Mutating a nanobody against a lactococcin 972 family bacteriocin

Our target is a lactococcin 972 family bacteriocin from Corynebacterium mastitidis.

Target sequence: MPTRRKIHRAFIASALSCALVTGGTASALAARVYVDGGTWDYGTNSTHVWSNYHHPSVRHATSAHGKFTAQSGCKGANQWANASAPQRPGVADQSYYRFC

Starting nanobody, numbered sequentially along the chain: QVQLVESGGGLVQAGGSLRLSCAASGSISNIIISGWYRQAPGKERELVAAITFLGLTFYADSVKGRFTISRDNAKNTVYLQMNSLKPEDTAVYYCNFQILYSTGGAKMIERYWGKGTPVTVSS

The predicted pose of the binder on its target:
């Protein structure tokens, strides 16, 4: 019945929980994190960095910090905020969200 | 500010074992995901294994059953036990830490990479 996909199920702690997003053989480093009552999908691959956040009841925004700062702008409840930018080789990149 | 130091690579015969270590230096407390990638010459860097702060693990199909990722939270160290090594496992292995920062009502993930440790599996 259940396979490796059940292993990705998040285990919720009181303040923070996390699930890995499977990349298989891909070069992507991606995660889904349940945080502050919302869902944060972020990641990077050889070309891009991204930050996506959804919250069912609170306004929110994201940004992704690569070659430039991509910003989603403030989104209403129950909408995804999405940001993606080309990544910088050899430099730490950042994925970011906030309430607004 | 955070520096990652890999160790444990080297030359090994096919069928052998190696244990890689990656220790993070600096004052860190919120490592959300740790993992290992590898890159063979002429190929793209690929995810090998990852472990979350809750202990959930992921393995690439090519290493499942042979490699085991683990962590020591007190030492901010992640390990990769590599058993039944094959020549196809030859690559530079890189560790990666994803660290969560909270500031001013916002949250940020910053990703750090090690310099890499070469592994050669001879036939």
């Amino acid at each position: 019945m259940p396979t490796r996909r059940k292993i990705h199920r998040a285990f919720i702690a009181s303040a923070l929980s996390c699930a890995l997003v499977t990349g298989g053989t891909a070069s992507a480093l991606a995660a889904r994190v349940y945080v502050d009552g919302g869902t944060w999908d972020y990641g990077t691959n050889s070309t891009h960095v991204w930050s996506n956040y959804h919250h069912p009841s609170v306004r929110h925004a994201t940004s992704a910090h690569g070659k430039f700062t991509a910003q989603s702008g403030c989104k209403g409840a129950n909408q995804w905020a999405n940001a993606s930018a080309p990544q910088r080789p050899g430099v730490a990149d950042q994925s970011y969200y906030r309430f607004c | 500010q955070v520096q990652l130091v890999e160790s444990g690579g080297g030359l090994v015969q096919a069928g052998g074992s190696l244990r890689l270590s990656c220790a993070a230096s600096g004052s860190i407390s919120n490592i959300i995901i740790s993992g290992w990638y590898r890159q063979a010459p002429g190929k793209e860097r690929e995810l090998v294994a990852a472990i979350t702060f809750l202990g959930l693990t992921f393995y690439a199909d090519s290493v499942k059953g042979r490699f085991t990722i683990s962590r020591d939270n007190a030492k901010n160290t992640v390990y990769l036990q590599m058993n039944s090594l094959k020549p196809e496992d030859t690559a530079v292995y890189y560790c990666n830490f994803q660290i969560l920062y909270s500031t001013g009502g916002a949250k940020m993930i910053e990703r750090y990479w090690g310099k890499g440790t070469p592994v050669t599996v001879s036939s």

Every structure and effect we discuss comes from a computer's assessment of a predicted interface, and none has been measured.

We begin with M108R, in the nanobody's CDR3, where methionine rests against the target's Q94 and Y96. Predicted affinity is essentially unchanged. Arginine keeps the Y96 contact, perhaps through its long aliphatic stem, but loses Q94, and the binder's R111 gives up a backbone hydrogen bond to target D93. The starting sequence remains our working design.

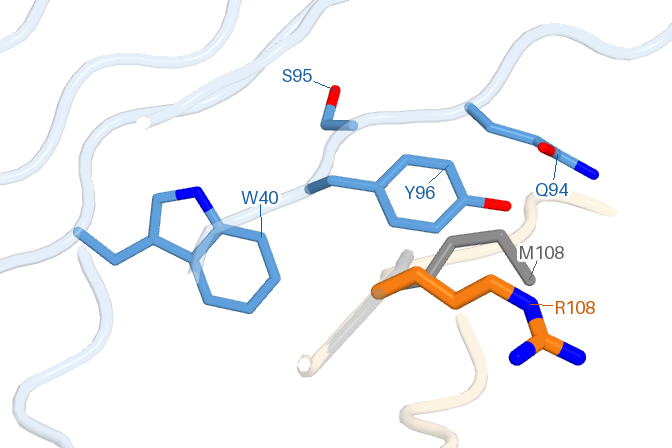
M108R beside target W40, Q94, S95 and Y96, with the old side chain gray, the new one orange and target residues blue. In every panel, a dashed line is a polar contact in that particular model; some don't hold up in repeat predictions, and the text doesn't count them.

Next comes G105A, at a CDR3 glycine that only grazes target R98 and F99. The modelled interface is about as good as before. Alanine forms a backbone hydrogen bond with F99, but this brings no clear benefit, so glycine stays.

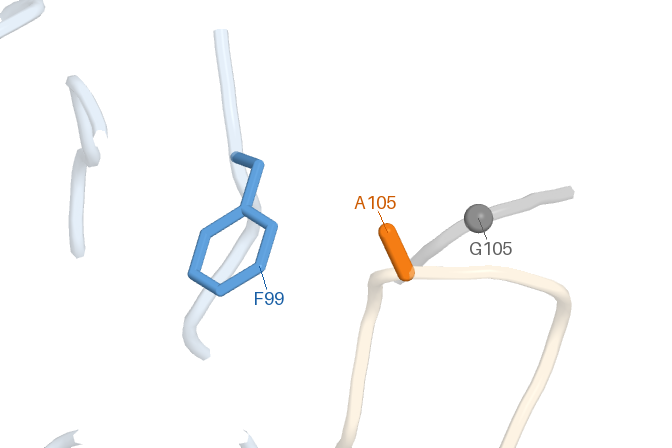
G105A next to target F99.

R111H replaces a CDR3 arginine that lies against target T44 and hydrogen bonds to S95 and the backbone of D93. Predicted affinity increases. Histidine preserves both bonds and nestles among Y42, G43, T44, D93 and Q94. Elsewhere, binder Y37 gains a hydrogen bond to the backbone of target L29, and binder Y112 meets target A92. A compact ring probably fits this site more closely than a long, flexible chain. This mutant becomes the working design.

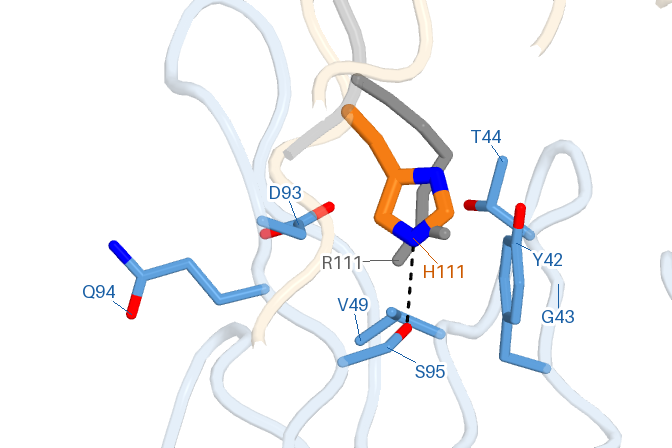
R111H among target Y42, G43, T44, D93, Q94 and S95.

In CDR2, T57H changes a threonine that just brushes target L20. Predicted affinity holds steady. Histidine makes the same faint contact, suggesting a peripheral position, and we leave the mutation behind.

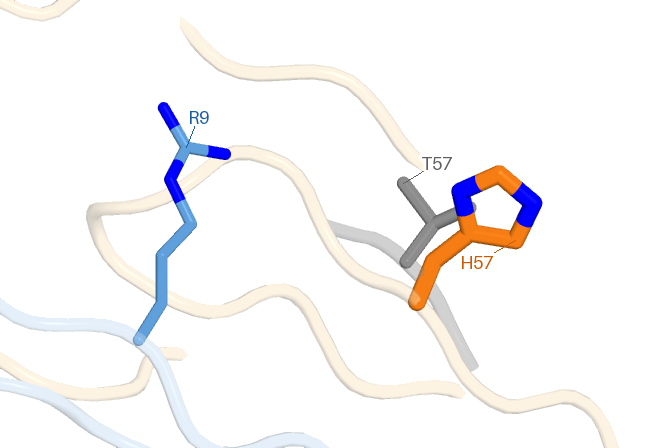
T57H with target R9.

Now take I109V. This CDR3 isoleucine sits against the target's aromatic W40 and Y42 while its backbone pairs with S95. There is no appreciable change in the modelled interface. Valine retains all these contacts, so a slightly smaller branched hydrocarbon seems sufficient. The working design keeps isoleucine.

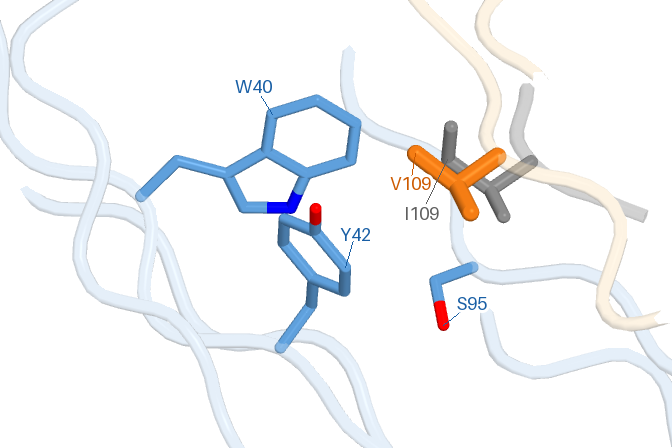
I109V with target W40, Y42 and S95.

With G105N we return to the glycine near target R98 and F99. Predicted affinity is higher. Asparagine makes the backbone bond to F99 that alanine made, and adds another hydrogen bond to that residue's backbone, although binder I33 loses touch with target L29. Since alanine made no difference, the polar amide is the likely source of the gain. We carry N105 forward alongside H111.

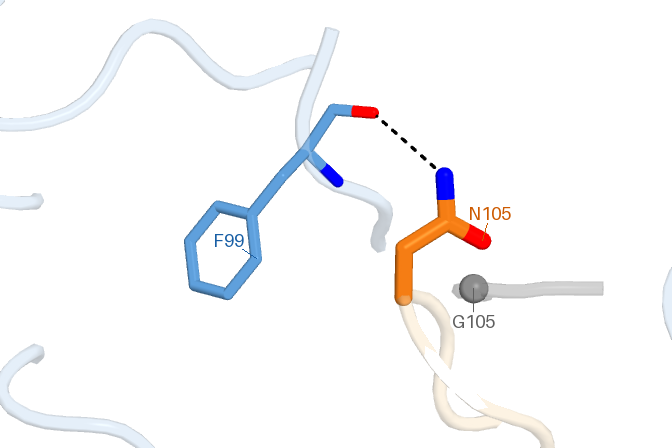
G105N beside target F99.

S29N alters a CDR1 serine at the very edge of target K6. Predicted affinity stays about level. Asparagine is no more engaged with the lysine than serine was, and we do not keep it.

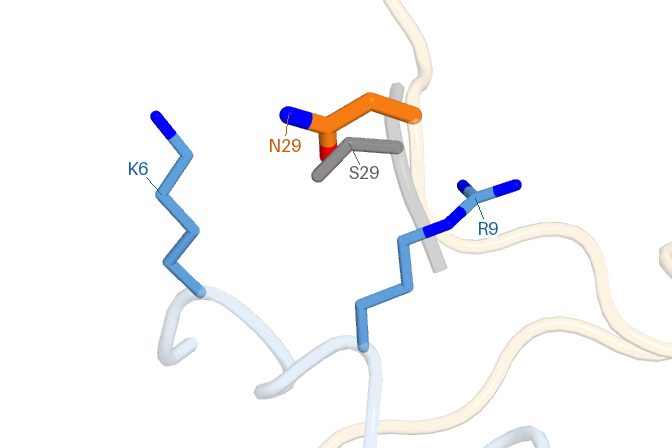
S29N near target K6 and R9.

Consider F58L+I109F+Y112T. In CDR2, F58 contacts target L20 and T22; in CDR3, I109 meets W40 and Y42, and Y112 meets A92. The modelled interface deteriorates sharply. L58 holds only L20, T112 scarcely reaches A92, and F109 keeps the same partners as isoleucine. Binder E110 picks up target A92, while binder I33 loses target C18. A phenyl ring may be too bulky at 109, or removing the other two rings may be costly; we cannot separate these effects. We drop all three.

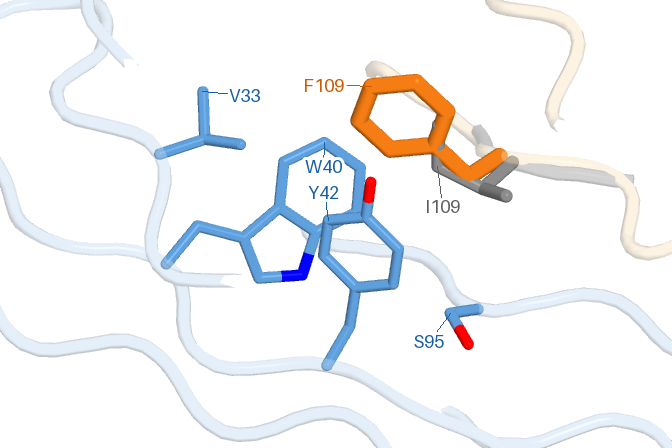
I109F, one of the mutant's three mutations, with target V33, W40, Y42 and S95.

I33R puts a charge in CDR1, where isoleucine touches target C18. Predicted affinity is much the same. Arginine lies against L29 instead, and the binder's framework E46 meets target A26, while binder F58 and L100 lose target L20 and W40, respectively. These shifts may cancel out. Isoleucine stays.

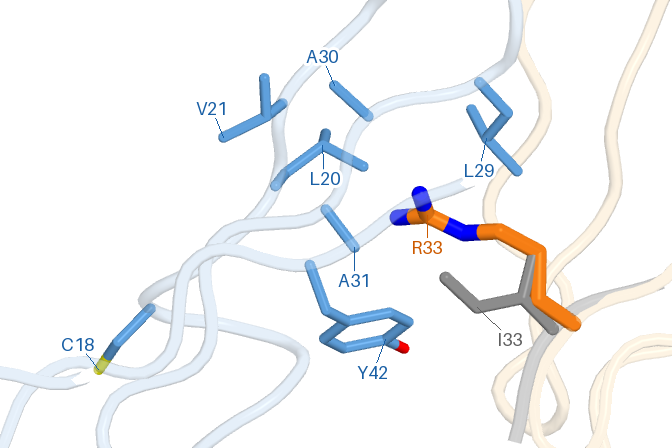
I33R with target C18, L20, L29 and Y42.

Y112L changes only the CDR3 tyrosine resting on target A92. The modelled interface is comparable. Leucine hardly reaches A92, but binder E110 takes up that contact, and binder I33 and H111 gain contacts with target L29 and D93. The ring appears dispensable, though without a gain we retain it.

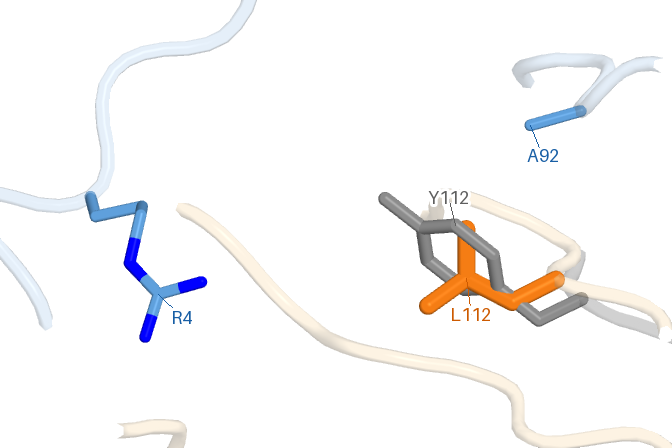
Y112L near target R4 and A92.

Back in CDR2, L56T replaces a leucine in glancing contact with target C18. Predicted affinity shows no real change. Threonine finds no consistent partner, so the original contact probably contributed little. The working design is unaltered.

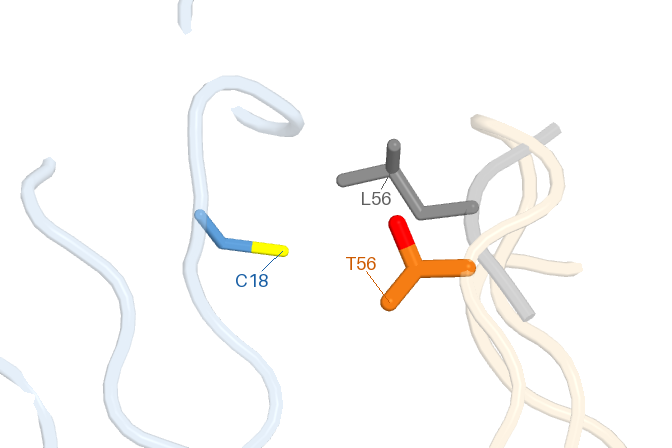
L56T with target C18.

I109D introduces an acid in place of the isoleucine lying against target W40 and Y42 and pairing with S95. Predicted affinity decreases steeply. The model no longer places the binder reliably, so we cannot describe new contacts. Aspartate would likely pay heavily for shedding water against two aromatic rings, while supplying little of the nonpolar surface that isoleucine and valine offer. We discard it.

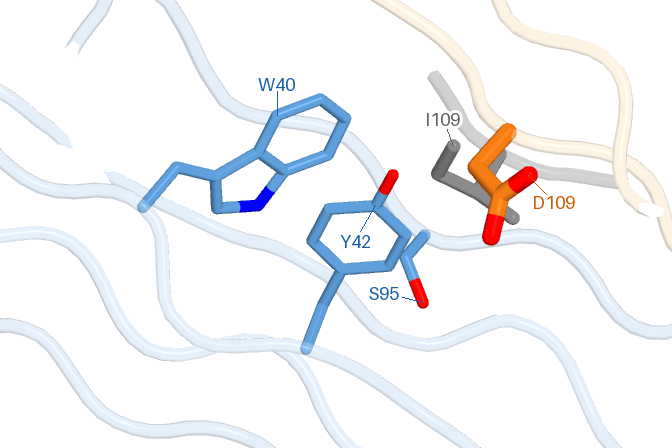
I109D with target W40, Y42 and S95.

S29T revisits the CDR1 serine skimming target K6. Predicted affinity is similar. Threonine has no lasting contact, and binder I33 and F53 lose target C18 and L16 at no evident cost. Neither substitution at 29 has mattered, so serine remains.

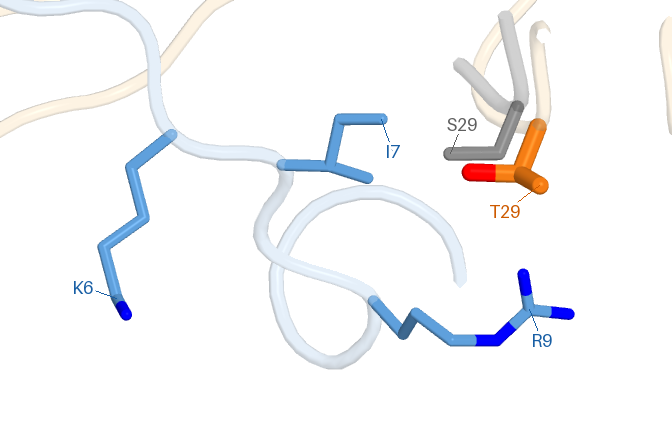
S29T near target K6, I7 and R9.

The mutant T52S+K107I+E110H spans two loops. T52, in CDR2, touches target C18. In CDR3, K107 lies along V35, W40 and Y97, pairs with the Y97 backbone and forms a salt bridge with D36, while E110 has a salt bridge with R4 and a hydrogen bond to Q94. Predicted affinity is lower. S52 only grazes L16. I107 keeps W40 and Y97 and adds I7, and H110 still touches Q94, but both salt bridges and the Q94 hydrogen bond are gone. Among other shifts, binder N105 loses its backbone pairing with target F99. Losing the charge pairs is a plausible cause, though no mutation is tested alone. None is kept.

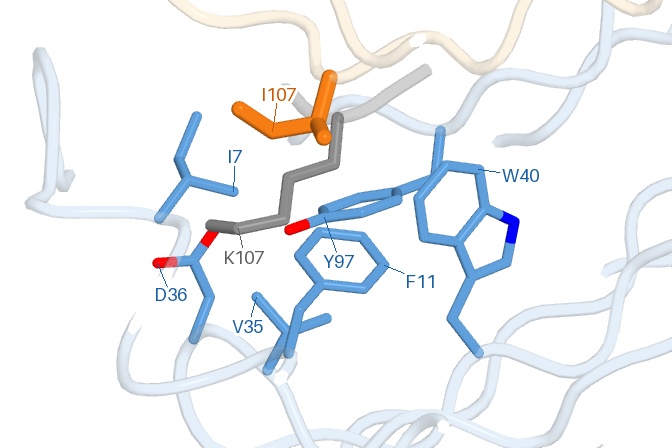
K107I, from the triple mutant, with target I7, V35, D36, W40 and Y97.

N96Q lengthens a residue at the base of CDR3 that lightly touches target L29. The modelled interface neither improves nor deteriorates appreciably. Glutamine brushes T44 instead, apparently trading one marginal contact for another amid small shifts elsewhere. We stay with asparagine.

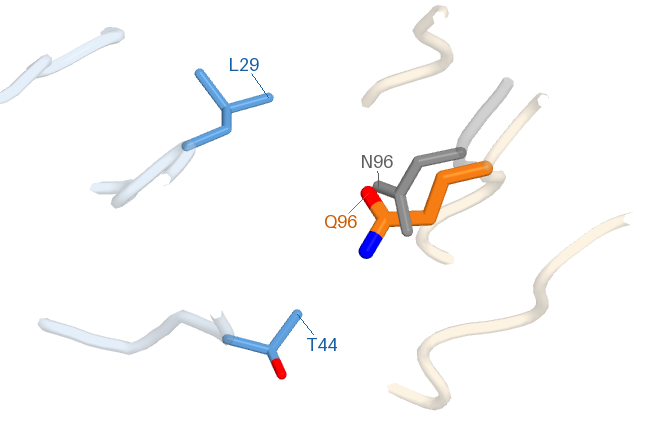
N96Q with target L29 and T44.

Now we have A50V+Q98W+A106G. A50, in CDR2, contacts target L20; in CDR3, Q98 rests against Y42 and hydrogen bonds to it, and A106 meets Y96 and R98. Predicted affinity is roughly unchanged. V50 contacts L29, and G106 only skims Y97 and R98. W98 lacks the hydrogen bond but spreads over L29, A30, Y42, G43 and T44, while binder H111 loses Y42. The broader packing may offset the losses. We carry none of these forward.

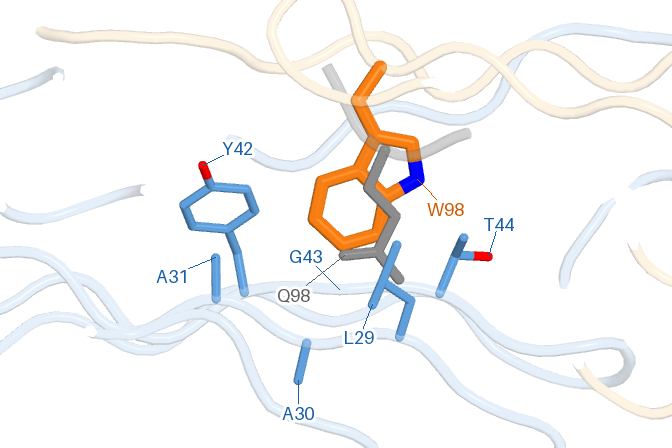
Q98W, one of three simultaneous mutations, against target L29, A30, Y42, G43 and T44.

In F53W+Q98N+M108R, the CDR2 phenylalanine starts out against target I12 and L16, Q98 has its hydrogen bond to Y42, and M108 touches Q94 and Y96. The modelled interface improves. W53 lies against F11 and A13, N98 preserves both the contact and the bond with Y42, and R108 holds only Y96. Binder E110 loses its hydrogen bond to target Q94. M108R made no difference alone in the starting design, which points toward the larger ring at 53 or the shorter amide at 98, without isolating either. All three enter the working design.

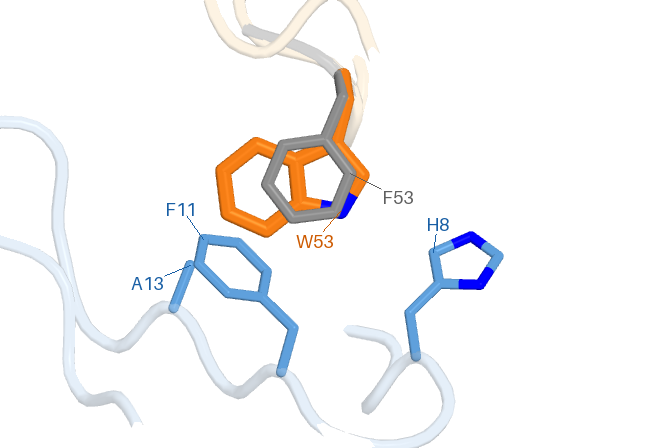
F53W near target H8, F11 and A13, with the previous binder superimposed on the new pose.

N98L swaps that asparagine, hydrogen bonded to target Y42, for a nonpolar residue of similar size. Predicted affinity is far lower. Leucine touches L29 and Y42 but cannot make the bond, and binder H111 loses Y42, even as binder Y37 and N96 gain contacts with L29. Tryptophan gave up the same interactions with no net penalty, though with a much wider footprint and two accompanying mutations. Leucine may simply offer too little in return. We keep asparagine.

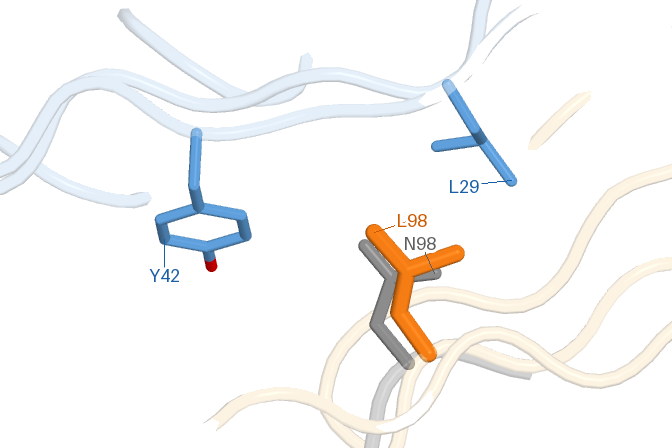
N98L with target L29 and Y42.

The best design overall therefore carries F53W+Q98N+G105N+M108R+H111 in place of R111, five substitutions in all. Its predicted affinity is far higher than that of the starting nanobody, and its interface is modelled with confidence.

Final sequence: QVQLVESGGGLVQAGGSLRLSCAASGSISNIIISGWYRQAPGKERELVAAITWLGLTFYADSVKGRFTISRDNAKNTVYLQMNSLKPEDTAVYYCNFNILYSTGNAKRIEHYWGKGTPVTVSS

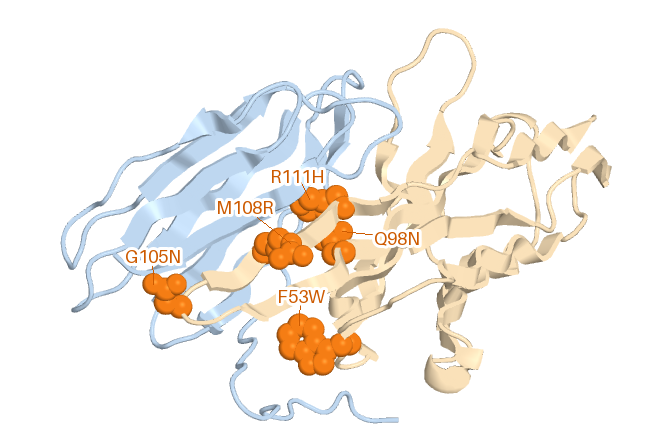
The final complex, with the target pale blue, the binder pale orange and side chains that differ from the start as orange spheres.

So what does this target want? The predictions favor a CDR3 that runs along the target strand from D93 to F99, with backbone hydrogen bonds from binder positions 105, 107, 109 and 111. They favor asparagine at 105 to bond with target F99, a branched aliphatic residue at 109 against W40 and Y42, and histidine at 111 beside Y42 to T44. At 98, they favor an amide that can hydrogen bond to Y42.

With less certainty, they support lysine at binder position 107 opposite target D36, glutamate at 110, and tryptophan at 53 against target F11 and A13. Binder L100 also contacts target W40, but is never varied. Binder positions 29, 33, 56, 57, 96, 108 and 112 tolerate the single substitutions tried. The clearest things to avoid, by these predictions, are aspartate at 109 and leucine at 98, with caution about a bulky ring at 109 or removing both charges at 107 and 110.